The target is the chromosomal replication initiator DnaA C-terminal domain-containing protein from bacteria.

Target sequence: MKWFVPISTIPSIIHYLASELTEDVRQLESALIGVTAKSILLGEPIDLKLAESVTKNIIHQWKNITIDVIKNMVCKNYNISISDIVSSSRKKSIVRPRQIAIYLSRRYTDNSLQAIGRSFNRYHATALHSIGTIEQELKEKSPLQKHMEFFCQKLESGKF

Starting minibinder sequence: RKKFKFNFSNEKNVKALTKLFEIFLEKVIKYAKTNKKPPSYDDLRKLFREAYKEDINSKGLDDEAYEFLIDFADFLDQ

Predicted structure:
């Protein structure tokens, strides 16, 4: 592999990314990975021009993350319908994806708990409970961690 | 649940993040040499997470910058 990074440019790249991506540190993580991935893919050095292009794409992609986008992504992965994920069903095969979608909606959108709840035909208290359930399960090193990493990666890379 | 915002006006935090990125790039180069292929995006994500979980205090960061990286890593792991 003939890819390389001019060492002297790294501080200026970090300063640029940190100054442009102030909304969420997860955007900054995505940018650092993204400049590296794009540099390798294109065989180009990591420089300010590359950093600018990655930053613009991240800002654009994150503005496009909506509850509906999250619903569609989760439904597709679990092979359930939109009507299932917003239904009153108590089947674990429906409840689990719904909880995941509610959690992702809280994490990646600026919607209130009330708005998230209404989008899933739920009260805000039910949405809060769903988020807490997922958060607790993530701490327990469950299989959920790999599923969650998959969804987070898709959302953060714009491949949704 | 709240977002962690990066305070880039703190020069020590910028230096800490710069050091983290350098460690990450070293891991990327090692990965490519060991596996004789470029890493995928998924591989890069894993290597980045390995880098911030590594103890980088030994890289000459002061305590304030190190504590920032601990907070940064804890937030990303949530």
């Amino acid at each position: 592999m003939k890819w390389f990074v001019p060492i002297s440019t790294i501080p200026s790249i970090i300063h640029y990314l940190a100054s442009e991506l102030t909304e969420d540190v997860r955007q900054l993580e995505s940018a650092l990975i993204g400049v590296t991935a794009k540099s390798i893919l294109l065989g180009e050095p990591i420089d300010l021009k590359l950093a600018e292009s990655v930053t613009k794409n991240i800002i654009h992609q994150w503005k496009n993350i909506t509850i509906d986008v999250i619903k569609n992504m989760v439904c597709k992965n679990y092979n359930i319908s939109i009507s299932d994920i917003v239904s009153s069903s108590r089947k674990k095969s429906i409840v689990r994806p719904r909880q995941i979608a509610i959690y992702l909606s809280r994490r990646y959108t600026d919607n209130s708990l009330q708005a998230i709840g209404r989008s899933f035909n739920r009260y805000h208290a039910t949405a809060l409970h769903s988020i807490g359930t997922i958060e607790q399960e993530l701490k327990e090193k469950s299989p959920l961690q790999k599923h969650m990493e998959f969804f987070c990666q898709k959302l953060e890379s714009g491949k949704f | 649940r709240k977002k962690f915002k990066f305070n880039f006006s703190n020069e020590k935090n910028v230096k800490a993040l710069t050091k983290l990125f350098e460690i990450f790039l070293e891991k990327v180069i090692k990965y490519a040499k060991t596996n004789k292929k470029p890493p995928s995006y998924d591989d890069l994500r894993k290597l980045f997470r390995e880098a911030y979980k590594e103890d980088i205090n030994s890289k000459g960061l002061d305590d304030e910058a190190y504590e920032f990286l601990i907070d940064f890593a804890d937030f990303l792991d949530q």

Every structure here is computed, and every change in binding is a prediction rather than a measurement.

We begin with L17R+E22A in the binder. In the starting design, our template, L17 rests against target I14, L28 and L32, while E22 touches target I10. Computed binding goes down sharply. The mutant finds no reliable pose, plausibly because arginine brings a charge into a hydrophobic patch.

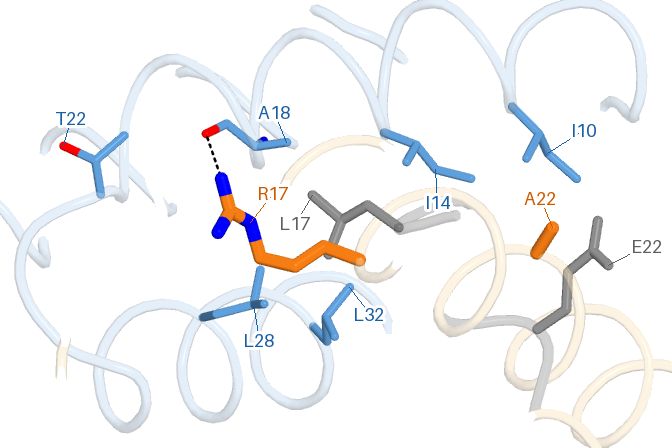
L17R+E22A near target I10, I14, L28 and L32, with old side chains gray, new ones orange and target residues blue. The close-ups each come from a single predicted structure, whose polar contacts are dashed; the text follows the consensus of the predictions, so the two can differ.

Next comes L17M+V28A+A32S+L44F. Besides the L17 contacts, this involves V28 against target W3 and T36, A32 against target M1, and L44 against target T36 and A37. The mutant underperforms in silico. Methionine keeps only target I14, and the alanine and serine barely reach the target. Phenylalanine meets target A37, I40 and L41, apparently too little compensation.

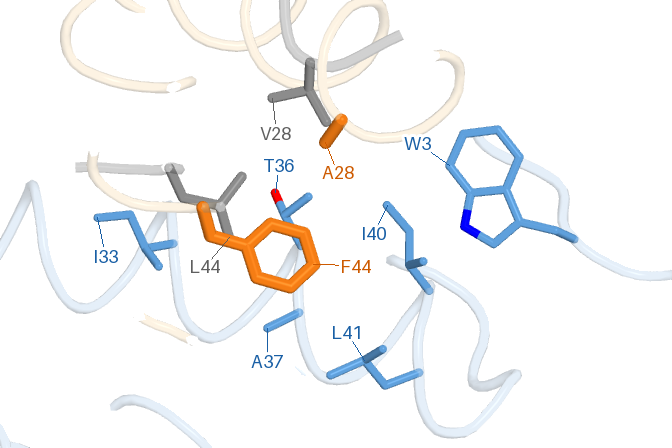
L44F and V28A with target W3, T36, A37, I40 and L41.

Now take F4L+F6V+E22A+R49K. The binder's F4 packs on target V25 and hydrogen-bonds to it, backbone to backbone. F6 covers target A18 and L28, E22 touches target I10, and R49 pairs with target E29. The combination is predicted to diminish binding. Valine makes a backbone bond to target T22, but leucine, alanine and lysine hardly engage, so the loss may be cumulative.

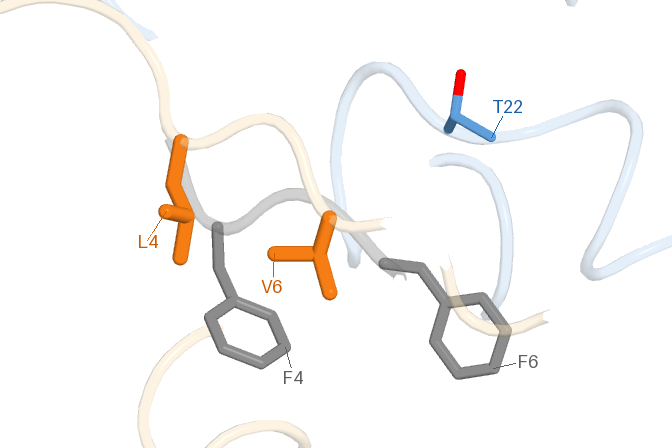
F4L+F6V near target T22, with the old binder overlaid on the new pose.

F4I+L44F revisits the binder's contacts with target V25 and with target T36 and A37. It scores below the template. Isoleucine only grazes V25, while the new ring spreads over target I33, T36, A37 and I40. As in the earlier L44F mutant, binder P39 loses target I40, suggesting that the ring displaces a neighbor.

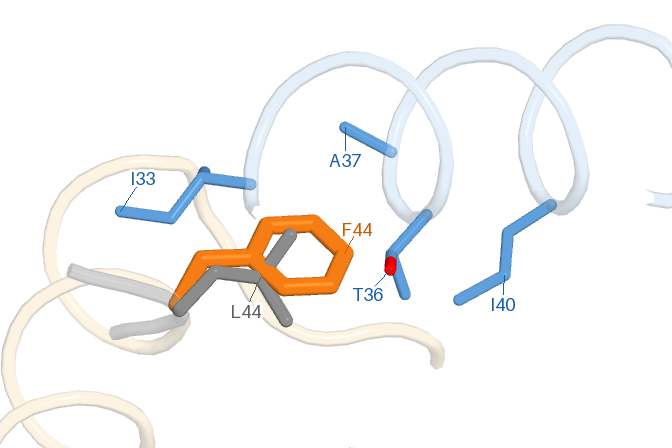
L44F among target I33, T36, A37 and I40.

In F21L+E22L+P38M+D42N, the outgoing F21 sits on target I14 and L32, and E22 on target I10. P38 brushes target M1 and I40, and D42 hydrogen-bonds to target Q153. The predicted complex is strongly destabilized. Both leucines and the methionine find hydrophobic partners, but the Q153 bond and binder F4's backbone bond disappear. These contacts do not readily explain so large a drop.

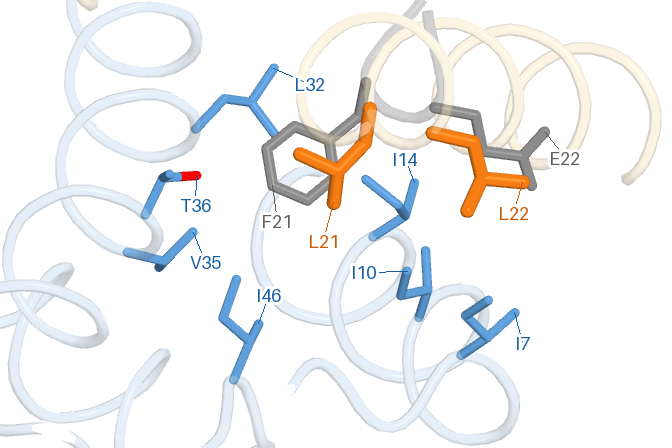
F21L+E22L with target I7, I10, I14 and L32.

Consider K3Q+F8L+E22P+Y41F. Binder K3 forms a salt bridge with target D110, F8 lies on target H15, A18 and S19, E22 meets target I10, and Y41 covers target I33, A37 and Q153. This mutant scores far below the template. No dependable pose emerges. Proline, which lacks a backbone NH, may disrupt the binder's first helix.

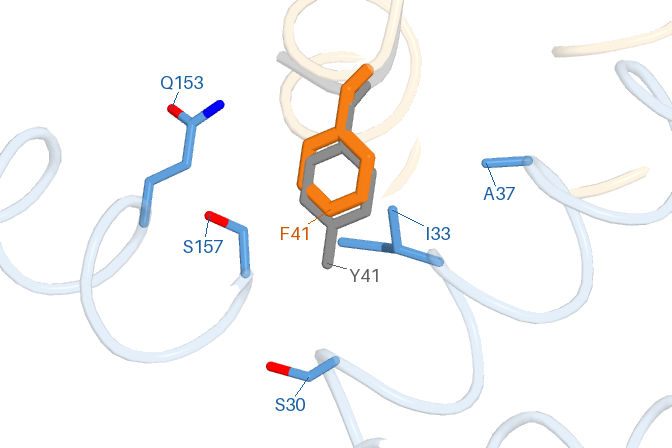
Y41F near target I33, A37 and Q153.

Y41N+F75Y changes that same tyrosine and F75, which packs on target V25 and R26 and bonds to R26 through its backbone. Computed binding stays about level. Asparagine scarcely touches target A37, while the new tyrosine keeps V25 and makes a backbone bond to target R107. The ring at binder position 41 seems dispensable.

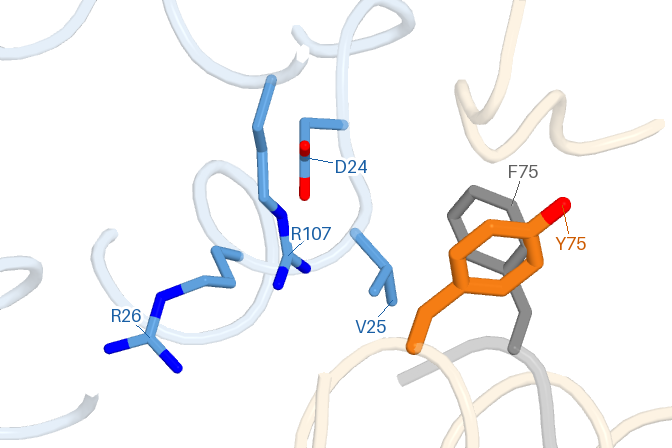
F75Y with target V25, R26 and R107.

K3N+V14F replaces the lysine paired with target D110 and a valine resting on target H15. The mutant ties with the template in silico. Asparagine has no steady partner, and phenylalanine adds target I14. Either the salt bridge matters little or the added packing offsets its loss.

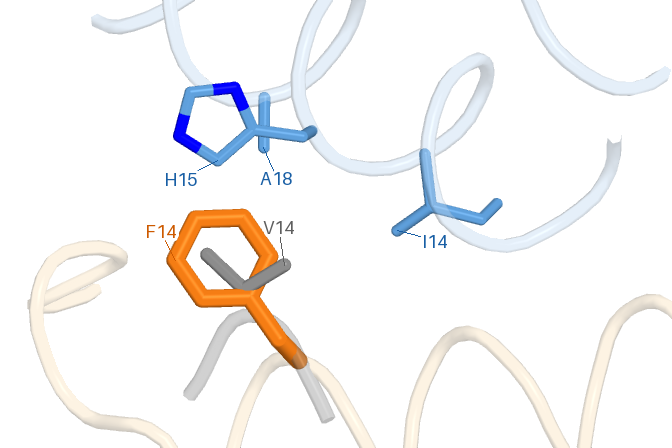
V14F beside target I14, H15 and A18.

With F8Y+V14F+F21G+V28F, we alter the binder's contacts with target H15, A18 and S19 (from F8 and V14), I14 and L32 (from F21), and W3 and T36 (from V28). Computed binding falls steeply. The pose shifts, tyrosine moves to target T22, and the new F28 reaches target F4, I7 and I40. Glycine is a likely culprit, since it leaves I14 and L32 nearly untouched and weakens helices.

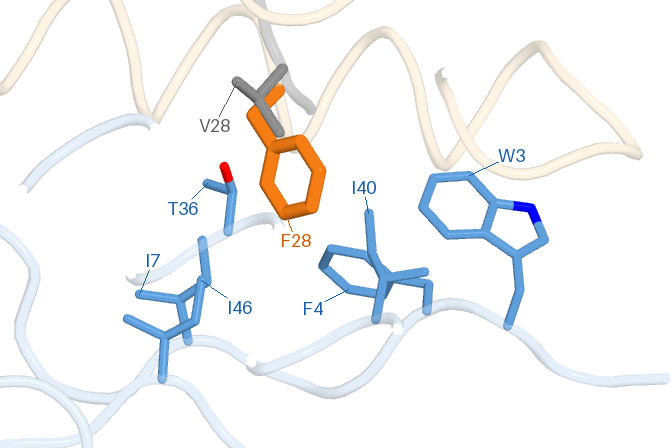
V28F near target W3, F4, I7, T36 and I40, with the old binder overlaid on the new pose.

We turn to L17Y+I29R+Y41L+F75I. In the template, L17 meets target I14, L28 and L32, I29 meets target W3, Y41 covers target I33, A37 and Q153, and F75 covers target V25 and R26. The set is predicted to diminish binding greatly. Tyrosine misses L32, arginine abandons W3, leucine makes only glancing contact, and isoleucine keeps just V25. Thinner hydrophobic packing probably accounts for this.

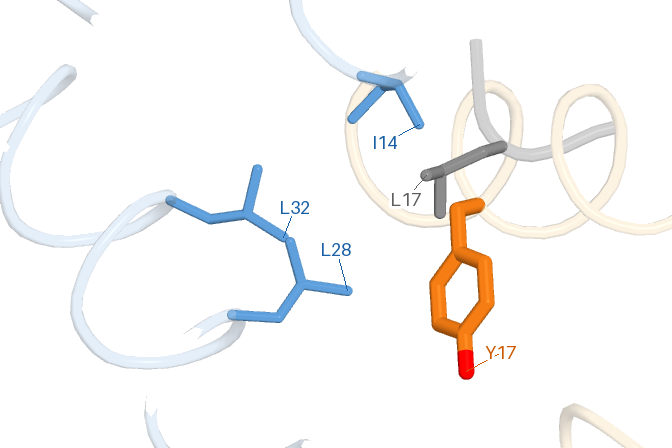
L17Y with target I14, L28 and L32.

F6L+S9A lies in the binder's opening loop, where F6 covers target A18 and L28 and S9 has no steady partner. The pair outperforms the template in silico and becomes the new template. Leucine only brushes target T22, but alanine settles on target A18 and S19. Binder F8 now lies on target A18, V25 and L28, roughly where F6 was. The loop seems to seat better, though we cannot credit either replacement alone.

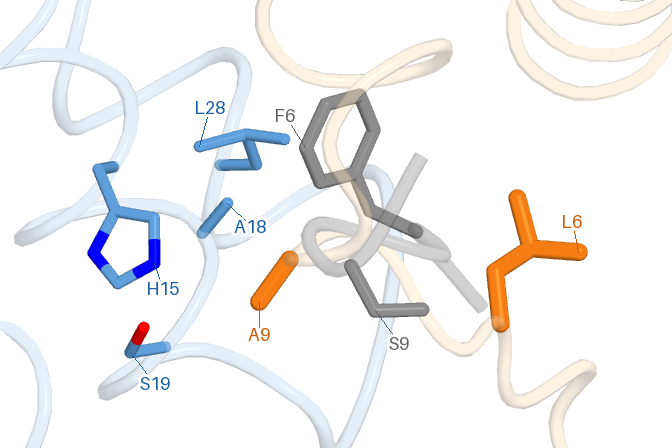
F6L+S9A with target H15, A18, S19 and L28.

On this background comes F8Y+F21L+D42Q+F48M. F8 occupies its new site, F21 rests on target I14 and L32, D42 sits near the like-charged target E149, and F48 covers target E29, L32 and I33. Predicted binding goes down a long way. Tyrosine bonds to the backbone of target V25 and glutamine to target Q153, but leucine loses L32 and methionine loses E29. New hydrogen bonds apparently cannot rescue the mutant, and F21L again accompanies a large drop.

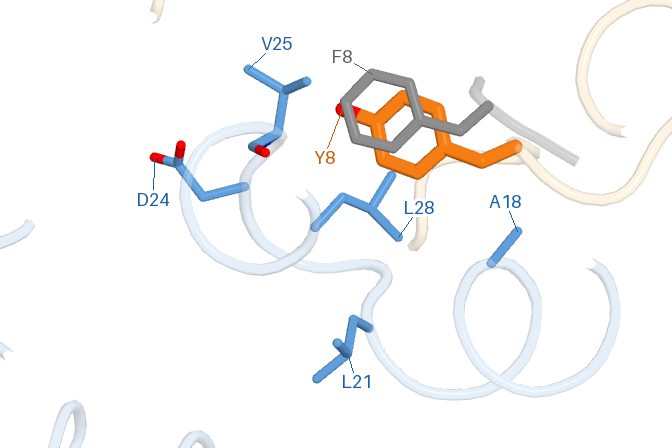
F8Y with target A18, V25 and L28.

P39L+L76V replaces a proline on target I40 and a leucine on target V25, R26 and E29. It is predicted to destabilize the complex. The new leucine barely reaches I40, and valine retains only E29, presumably being too short to span the site.

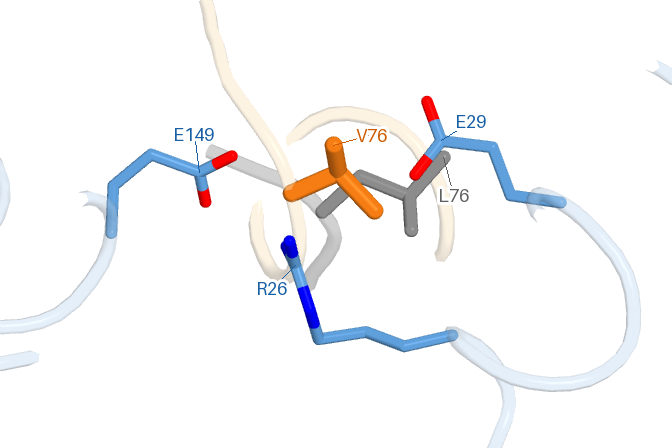
L76V near target R26 and E29, with the old binder overlaid on the new pose.

Now for K2Y+K3P+R45T+F72L. Binder K2 grazes target R106, and K3 pairs with target D24 and bonds to the backbone of target R107. R45 packs on target I33 and pairs with target E149 and E156, close to R107's positive charge. F72 touches target V25. The mutant underperforms in silico. Leucine keeps V25, but tyrosine and proline make no lasting contact and threonine hardly touches I33. Losing polar links and packing together may be the cost.

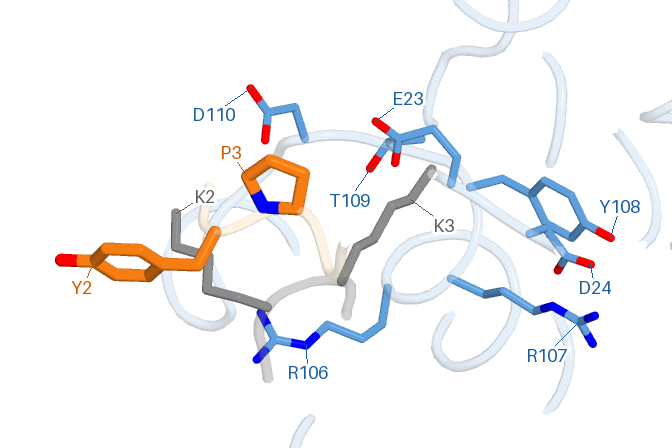
K3P and K2Y near target D24, R106 and R107.

L17M+L76R changes two binder leucines, one on target I14 and L28, the other on target V25, R26 and E29. Computed binding goes down. Methionine again holds only I14. Arginine gains a salt bridge with E29 but gives up V25 and R26, which looks like a poor trade.

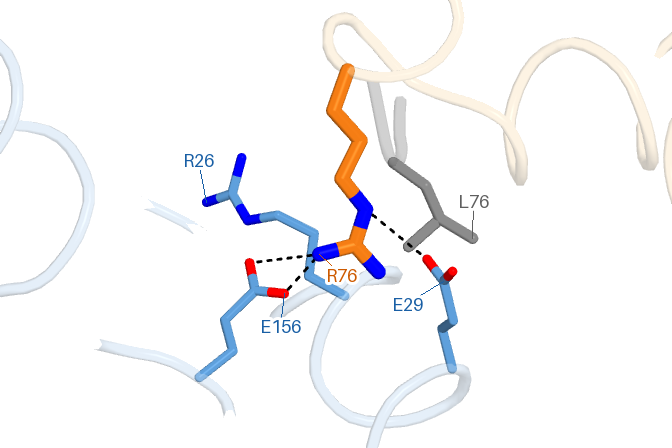
L76R near target R26 and E29, with the old binder overlaid on the new pose.

In Y41K+R45M+F48L+F75G, the outgoing Y41 covers target I33 and A37, and R45 touches I33 amid charged neighbors. F48 lies on target E29, L32 and I33, and F75 on target V25 and R26. Together these replacements are predicted to boost binding, and they are carried forward. Lysine keeps A37, methionine keeps I33, leucine keeps all three partners, and glycine's backbone bonds to target R107. Binder L6 also gains a backbone bond to target T22. Methionine forfeits two salt bridges but may relieve repulsion from R107 while preserving packing, although no mutant isolates that effect.

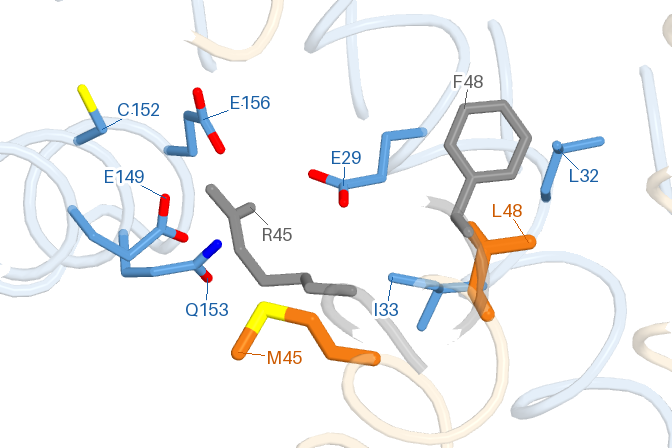
R45M and F48L with target E29, L32, I33, E149 and E156.

The best design overall is therefore F6L+S9A+Y41K+R45M+F48L+F75G, which scores above the start and has a confidently modelled interface.

Final sequence: RKKFKLNFANEKNVKALTKLFEIFLEKVIKYAKTNKKPPSKDDLMKLLREAYKEDINSKGLDDEAYEFLIDFADGLDQ

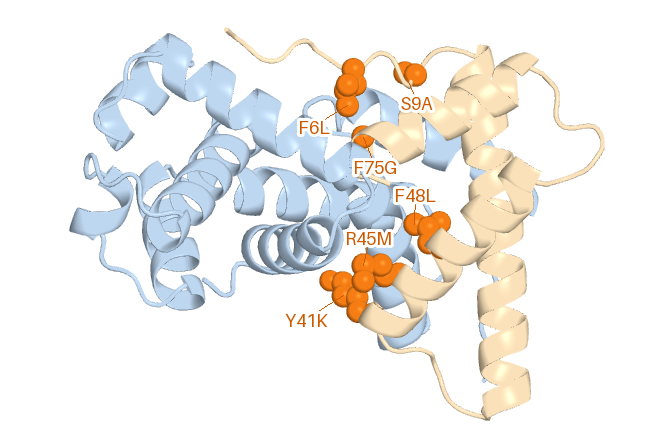
The final complex, with the target pale blue, the binder pale orange and the changed side chains as orange spheres.

So what does this target want? The predictions favor broad hydrophobic coverage, though replacements always came in groups, so single-position preferences remain inferences. On the binder's first helix, they favor L17 and F21 over the target's I14 and L32 patch, with aliphatic side chains at 25, 28 and 29 around target W3. On the second, they favor flexible or medium-sized nonpolar residues, L44, M45 and L48, along target I33. Binder L76 suits target V25, R26 and E29. In the opening loop, L6, F8 and a small A9 fit the target surface from A18 to L28.

Binder positions 41 and 75 appear not to need rings, and salt bridges seem a poor substitute for packing. The predictions disfavor charge at binder positions 17, 29 and 76, a smaller side chain at 21 or 76, a ring at 44, and proline within the first helix.